# A nanobody against a bacterial DUF4358 protein

The nanobody covers a patch of a bacterial DUF4358 domain-containing protein where β-strands lie beside a helix. Isoleucines make this surface largely hydrophobic, with charged and polar groups among them. All structures and binding changes described here are a model's predictions, not experimental observations.

Target sequence: MVLPDEFISNYYGVDVSTLDEYVFSMSETAVSAETIAILKSKDSGSTDALAASLQTVIDQKRSEMENYLPDQFQIVDKSSVHVEGNYVYLVISEHADSISQIILDGIR

Starting nanobody: QVQLQESGGGLVQAGGSLRLSCAASGNLADIALVGWYRQAPGKEREFVAAIFGYGRTSYADSVKGRFTISRDNAKNTVYLQMNSLKPEDTAVYYCASWDSGYWGQGTQVTVSS

The predicted pose of the binder on its target:
């Protein structure tokens, strides 16, 4: 499910008006941690704040999954936020490495 | 959950062109990333091309300059335009969303010399 702008801003503190390109999608089911977020900042000075915002996604998913969904917790625990130029992105997936490479190839 | 269905394959001579379609059962605008993959007999499935929800694309090196991925949200369809086809492009082609755990039947592309 692609998240609406007001959810991204109000829940994760990402001001979409500072972005050139973005997509933020999560699983619709509470039993899946699958997440993809790709944020292109208009200004390179904002990438640290965007990375911190995406880190809260990981931290929240880790807390939600830790004692209830051990397979999902593992894919969250392996996840990290990536910064490449003005792009900040996050992939939580059992296929995260291949998806991240596709993202990297697309943004270069 | 959106389901994706491939079509448009066939037999074509080397140097020819084909356009593959990936029809979505739901709202394509809700899919962050759609990819095309292919699998030739006896080989592993490999990445071909991807399109992001915001329109940017990514390609495998072997197809850059020859293949173009595009999307039409009004038709809920992702396309793969394949030009200058070579015999090594012969494979079953699959489309999938970034979060899909299932592969469809795919569509066969056969490039004759």
């Amino acid at each position: 499910m692609v998240l609406p702008d007001e959810f991204i801003s109000n829940y994760y503190g990402v001001d979409v008006s500072t972005l050139d390109e973005y997509v933020f999608s999560m699983s619709e089911t509470a039993v899946s941690a699958e997440t993809i977020a790709i944020l292109k900042s208009k200004d390179s000075g904002s990438t640290d704040a965007l990375a911190a915002s995406l880190q809260t996604v990981i931290d929240q998913k880790r807390s939600e999954m830790e004692n209830y969904l051990p397979d999902q917790f593992q894919i969250v625990d392996k996840s990290s936020v990536h910064v490449e130029g003005n792009y900040v992105y996050l992939v939580i997936s059992e296929h995260a490495d291949s998806i991240s490479q596709i993202i990297l190839d697309g943004i270069r | 959950q959106v389901q994706l269905q491939e079509s448009g394959g066939g037999l074509v001579q080397a140097g020819g062109s084909l356009r593959l379609s990936c029809a979505a059962s739901g709202n394509l605008a809700d899919i962050a990333l759609v990819g095309w993959y292919r699998q030739a007999p006896g080989k592993e499935r490999e990445f071909v091309a991807a399109i992001f929800g915001y329109g940017r694309t990514s390609y495998a090196d072997s197809v850059k300059g020859r293949f173009t991925i595009s999307r039409d949200n009004a038709k809920n369809t992702v396309y793969l335009q394949m030009n200058s086809l070579k015999p090594e492009d012969t494979a079953v082609y699959y489309c999938a969303s970034w979060d899909s755990g299932y592969w469809g039947q795919g569509t066969q592309v056969t490039v004759s010399s």

Residues are numbered sequentially along each chain, not by an antibody scheme. Every edit is in the nanobody, and each mutant is made from and compared with the current lead, initially the starting design.

1. Phe52Trp and Thr57Asn in CDR2 accompany Trp98Phe in CDR3. Phe52 rests on target Ile38, Ile102 and Ile103, Thr57 grazes Gly106, and Trp98 covers Glu34, Thr35 and Ile36. The mutant scores far below the current lead. The model cannot place it reliably, perhaps because one or both resized rings fit poorly.

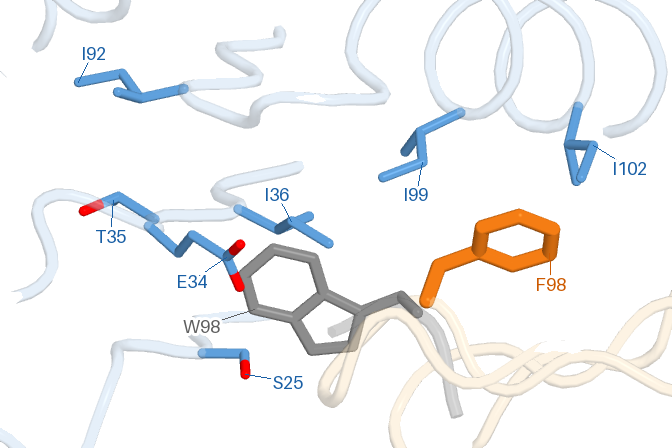
Trp98Phe near target Glu34, Thr35 and Ile36, with the old side chain gray, the new one orange and target residues blue. Dashes in these pictures mark polar contacts in a single prediction; the text counts only contacts that most of the models share.

2. Ala29Ser in CDR1 joins Tyr54Leu and Arg56His in CDR2. Ala29 brushes target Val2, and Tyr54 lies across Glu21, Tyr22, Val23 and Ile38. Arg56, though near target Lys40, forms a salt bridge with Glu21, hydrogen-bonds to Tyr87 and touches Gly106 and Ile107. The edits are predicted to weaken binding greatly, leaving no dependable complex. Histidine, shorter and mostly neutral, probably cannot reproduce arginine's bonds.

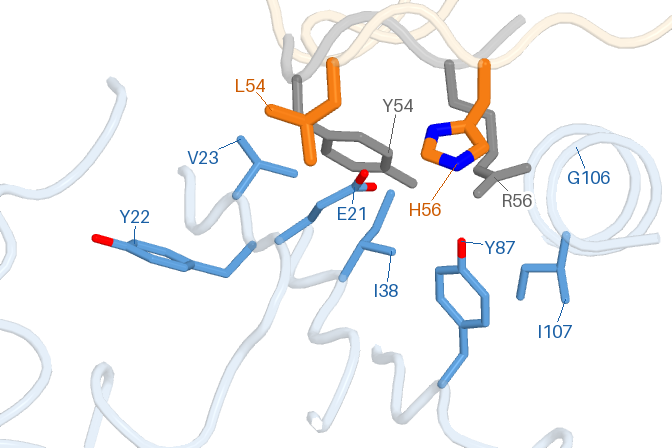
Tyr54Leu and Arg56His near target Glu21, Val23 and Tyr87.

3. Asp30Leu in CDR1 is paired with Ser58Ala in CDR2. Asp30 skims target Met1, Val2 and Ser25, while Ser58 hydrogen-bonds to the Ile102 backbone and touches Asp105. A much weaker binder is expected. Its placement is uncertain, but losing the hydroxyl that bonds to the helix is a plausible cause.

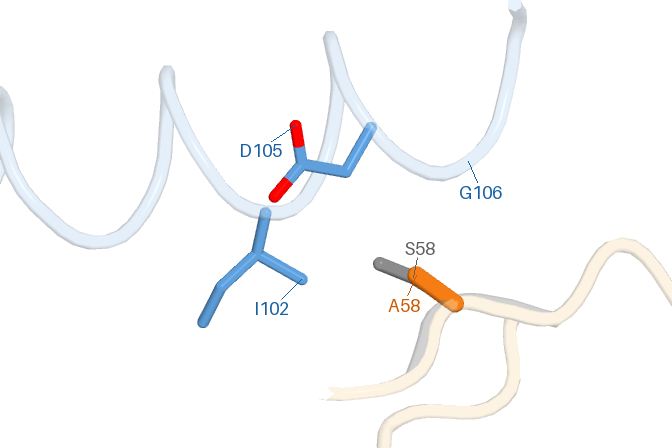
Ser58Ala, overlaid on the lead's pose, near target Ile102 and Asp105.

4. Asp30Tyr and Arg56His alter the light contact with the target's N-terminus and the link to its Glu21 and Tyr87. By the model, this mutant is far less likely to bind. No reliable arrangement emerges, and sharing Arg56His with mutant 2 casts suspicion on that edit without isolating it.

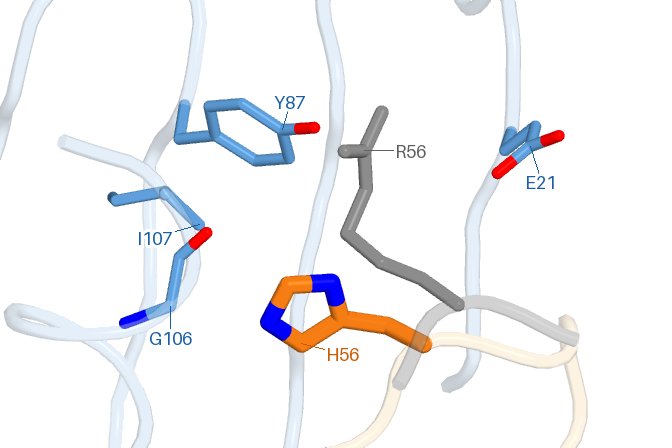
Arg56His near target Glu21 and Tyr87.

5. Ala32Leu enlarges a CDR1 residue touching target Val23, and Arg56Thr shortens the partner of target Glu21. Predicted binding weakens sharply. The model settles on no complex; leucine may crowd the strand, and threonine cannot form the salt bridge.

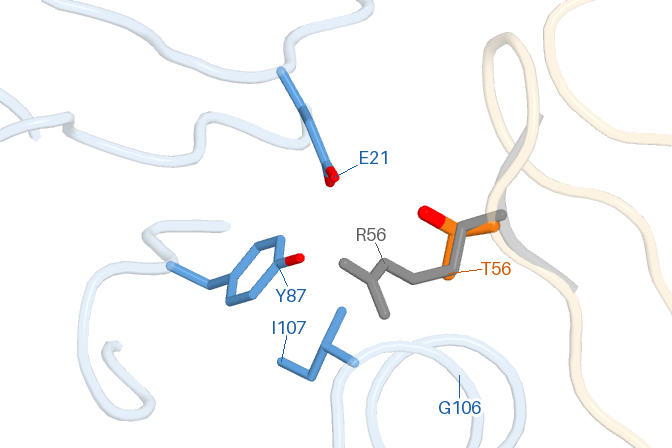
Arg56Thr, overlaid on the lead's pose, near target Glu21 and Tyr87.

6. Leu33Phe changes a CDR1 contact with target Ile36, while Asp99Gln removes a CDR3 negative charge near target Glu34. The pair scores far below the current lead, with no trustworthy structure. Since easing charge repulsion ought to help, the bulky ring is the likelier cause.

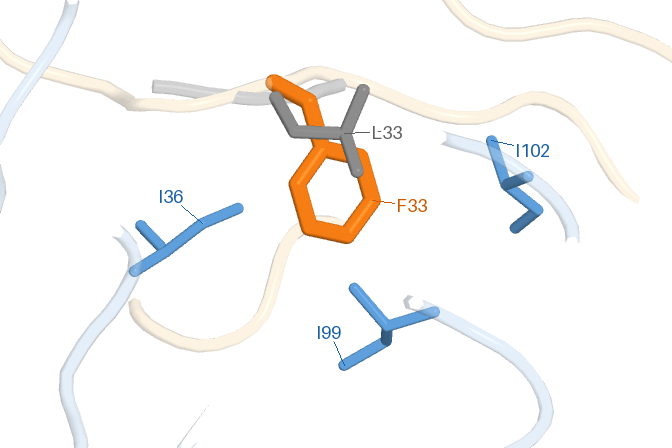
Leu33Phe, overlaid on the lead's pose, near target Ile36 and Ile102.

7. Phe52Tyr, Arg56Lys and Trp98Tyr are conservative edits facing, respectively, the target's isoleucine cluster, Glu21, and the stretch from Glu34 to Ile36. The mutant is expected to bind much more weakly. Its contacts are unresolved, but a hydroxyl among isoleucines could be costly, and lysine lacks arginine's hydrogen-bonding geometry.

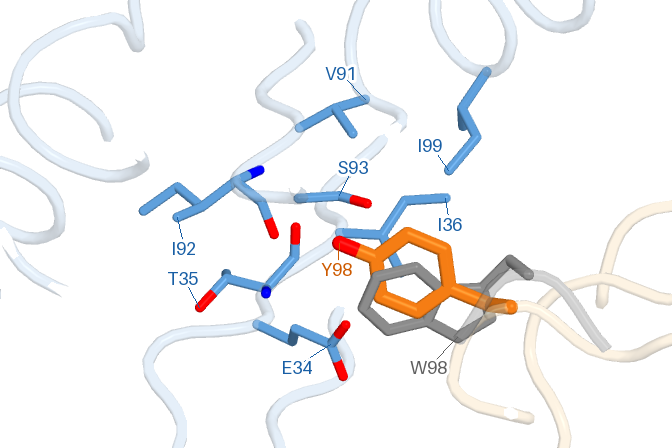
Trp98Tyr, overlaid on the lead's pose, near target Glu34 and Ile36.

8. Ala29Thr and Asp30Ser change residues that graze target Val2, and Phe52Gly removes the ring lying on target Ile38, Ile102 and Ile103. Binding is far less likely, by the model, and no clear orientation is found. Glycine probably leaves a hole in the hydrophobic contact.

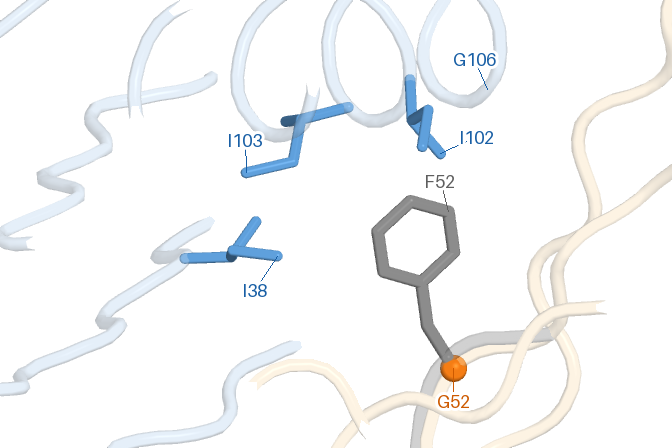
Phe52Gly, overlaid on the lead's pose, near target Ile38 and Ile103.

9. Tyr54Leu replaces the ring spanning target Glu21 to Val23 and Ile38, and Gly101Asp changes a CDR3 residue with no lasting target contact. The pair is predicted to strengthen binding and becomes the current lead. Leu54 retains only target Glu21, while nanobody Ala32 gains Ile36 and Phe52 trades Ile102 for Gly106. Asp101 finds no steady partner. The loops may seat better, though the contacts do not clearly explain the gain.

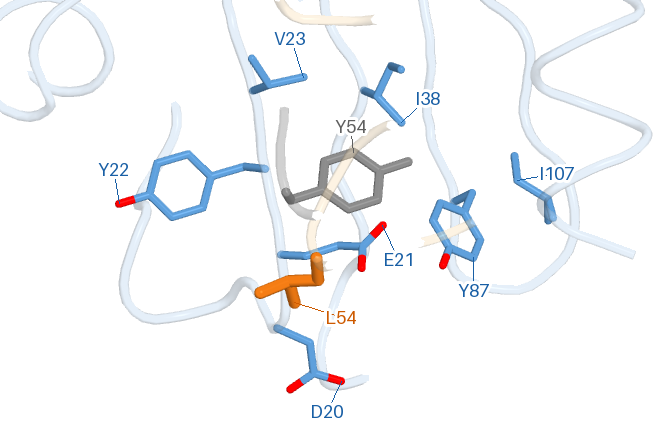
Tyr54Leu near target Glu21, Tyr22 and Val23.

10. Leu54His, Ser58Gly and Trp98Asp come together. Leu54 touches target Glu21, Ser58 now hydrogen-bonds to both Asp105 and the Ile102 backbone, and Trp98 still covers Glu34 to Ile36. The mutant scores far below the current lead and cannot be positioned with confidence. Glycine lacks the bonding hydroxyl, and aspartate may repel target Glu34.

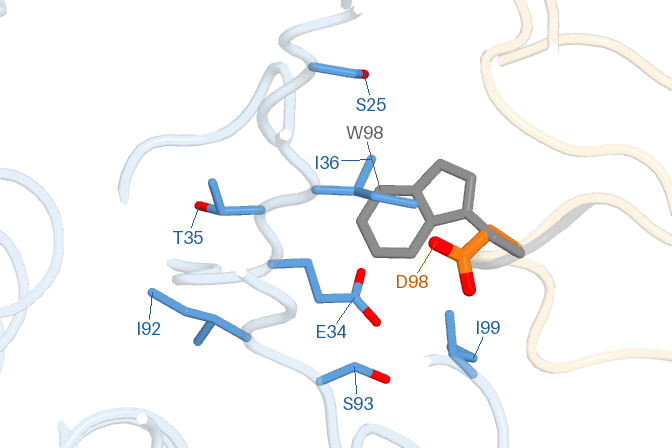
Trp98Asp, overlaid on the lead's pose, near target Glu34 and Ile36.

11. Arg56Leu, Ser58Asp and Trp98Thr replace an arginine now bonded to target Tyr87 and the Gly106 backbone, the serine on the helix, and the ring over Ile36. A large loss of binding is predicted, with no dependable geometry. Lost hydrogen bonds and a new carboxylate beside target Asp105 could both contribute.

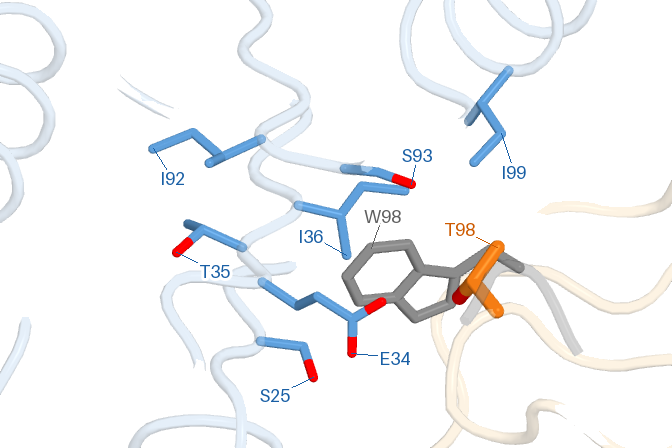
Trp98Thr, overlaid on the lead's pose, near target Thr35 and Ile36.

12. Gly53Ser adds a side chain where CDR2 brushes target Glu21, and Ser58Asn enlarges the partner of target Ile102 and Asp105. This is expected to be a far weaker binder. The complex is unresolved, but asparagine may be too large for serine's place against the helix.

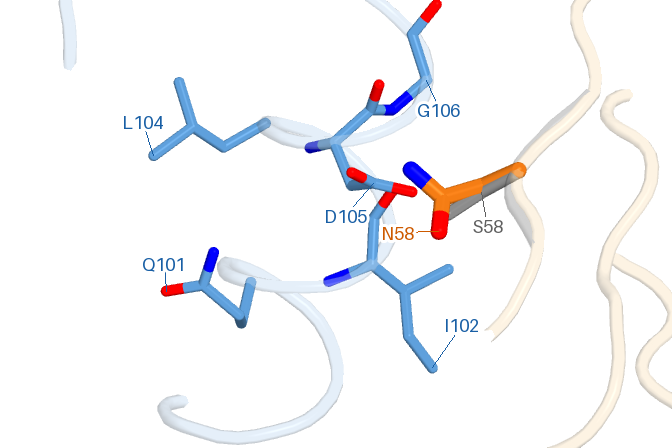
Ser58Asn, overlaid on the lead's pose, near target Ile102 and Asp105.

13. Phe52Tyr adds a hydroxyl to the ring on target Ile38, Ile103 and Gly106, while Asp101Lys reverses a charge that has no steady partner. The model finds binding much less likely and offers no firm placement. As in mutant 7, burying the hydroxyl may be costly, although the charge reversal could also matter.

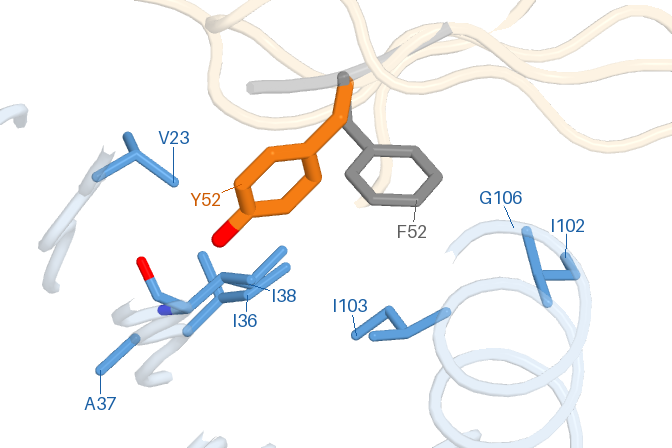
Phe52Tyr, overlaid on the lead's pose, near target Ile38 and Ile103.

14. Phe52Met, Gly53Ser and Trp98Leu replace the ring on target Ile38, Ile103 and Gly106, the glycine near Glu21, and the ring over Glu34 to Ile36. The mutant scores far above the current lead and takes its place. Met52 keeps target Ile103 and Gly106, Ser53 brushes Val23, and Leu98 meets Ile99 on the helix. Nanobody Leu33 lies against Ile36 and Ile102, Asp30 gains a backbone-to-backbone hydrogen bond with Val2, and Asp99 no longer sits close to Glu34. Nanobody Ala32 loses Ile36, and Ser58 its bond to the Ile102 backbone. Flexible hydrophobic side chains probably fit the isoleucines better, though no single edit can take the credit.

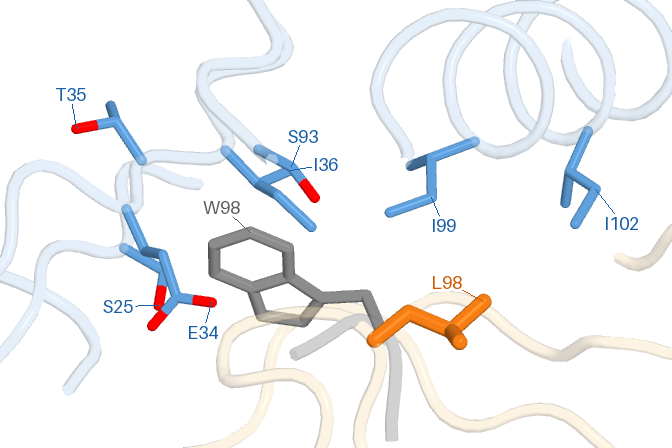
Trp98Leu near target Glu34, Ile36 and Ile99.

15. Ala29Ser and Leu33Ile adjust CDR1, where Ala29 grazes target Val2 and Leu33 touches Ile36 and Ile102. The result is expected to be a stronger binder, and both edits are carried forward. Ile33 contacts target Ile36 and Ile103, Ala32 regains Ile36, and Arg56 loses Ile107. Since Ser29 still only grazes Val2, isoleucine's different branching is the more plausible explanation.

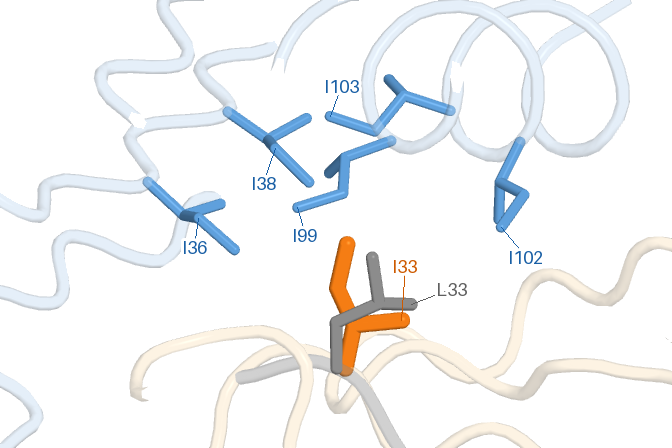
Leu33Ile near target Ile36, Ile102 and Ile103.

16. Arg56Trp is combined with Leu98Tyr and Ser100Met in CDR3. Arg56 here bonds to target Glu21 and Tyr87, Leu98 rests on Ile99, and Ser100 skims Glu34. The edits are predicted to weaken binding greatly. Trp56 spreads over target Ile38, Tyr87, Ile103, Gly106 and Ile107, Tyr98 adds Ile102, and Met100 remains peripheral. However, arginine's polar bonds disappear, nanobody Ala32 loses Val23 and Ile36, and Ile33 loses Ile103. The added bulk may lift CDR1 away from the surface.

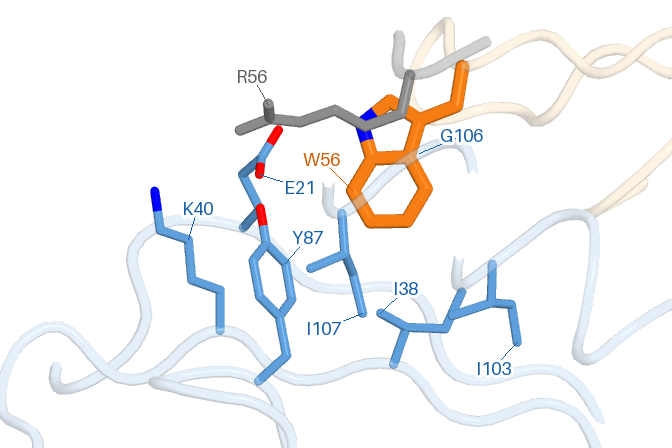
Arg56Trp near target Glu21, Tyr87 and Ile107.

17. Asp30Asn neutralizes the residue whose backbone bonds to target Val2, and Leu98Val shortens the side chain on target Ile99. The mutant scores below the current lead. Both contacts persist, so they do not explain the decline; valine may simply fill the space less well.

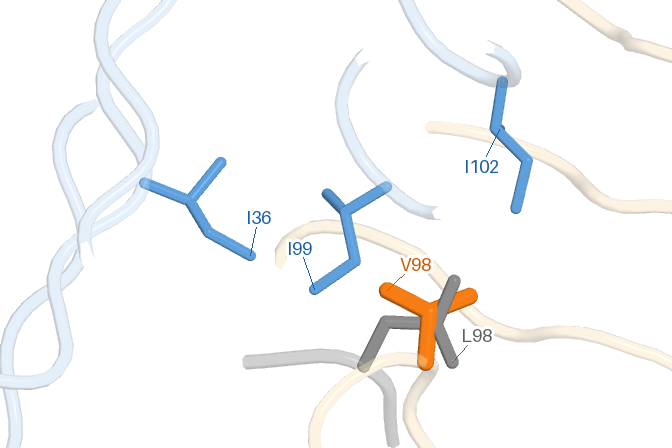
Leu98Val near target Ile36, Ile99 and Ile102.

18. Met52Phe, Leu54Phe and Asp99Gly are made together. Met52 touches target Ile103 and Gly106, Leu54 by now spans Glu21 to Val23 and Ile38, and Asp99 hydrogen-bonds to Ser25 and touches Ile36. Predicted binding is about unchanged, and the current lead stays. Phe52 adds target Ile38, Phe54 keeps leucine's partners, and Gly99 makes only glancing contacts. Nanobody Ser58 recovers its bond to the Ile102 backbone, Tyr59 and Lys64 bond to target Asp105, and Ala32 loses Ile36. Gains and losses appear to cancel.

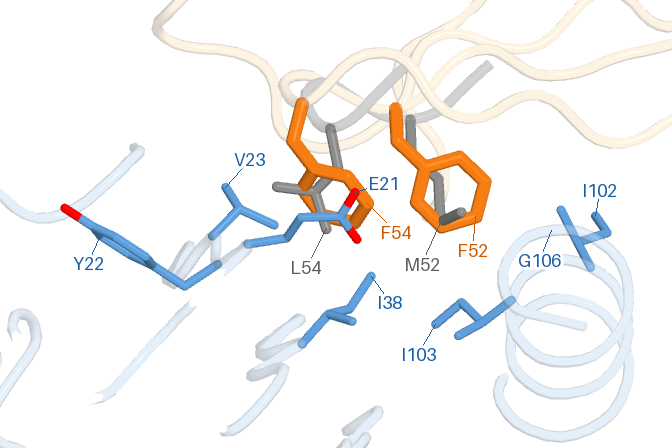
Leu54Phe and Met52Phe near target Val23, Ile38 and Ile103.

The best design is mutant 15, which carries Ala29Ser, Leu33Ile, Phe52Met, Gly53Ser, Tyr54Leu, Trp98Leu and Gly101Asp. It is predicted to bind far more strongly than the start, and its interface is modelled with confidence.

Final nanobody: QVQLQESGGGLVQAGGSLRLSCAASGNLSDIAIVGWYRQAPGKEREFVAAIMSLGRTSYADSVKGRFTISRDNAKNTVYLQMNSLKPEDTAVYYCASLDSDYWGQGTQVTVSS

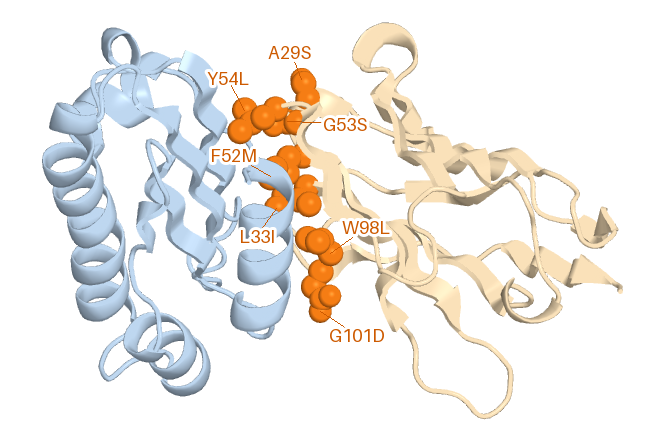
The final complex, with the target pale blue, the nanobody pale orange and side chains that differ from the start as orange spheres.

The predictions favor moderately sized hydrophobic side chains over this target's strands and helix. Nanobody Ala32 and Ile33 cover target Val23, Ile36 and Ile103, framework Phe47 meets Ile102, and Leu98 meets Ile99. Methionine or phenylalanine suits position 52, against target Ile103 and Gly106, and leucine or phenylalanine suits position 54, along Glu21 to Val23.

Around that core they favor specific polar partners: nanobody Arg56 for target Glu21 and Tyr87, and the small Ser58 for Asp105. Every mutant that replaces either scores far lower. In the final model, the backbone of nanobody Asp30 also bonds to target Val2, Asp99 to Ser25, and Asp101 to His95.

The predictions disfavor glycine, tyrosine or tryptophan at position 52, extra bulk at 32 and 33, and short polar residues at 98. Because every mutant combines edits, each of these preferences is an inference.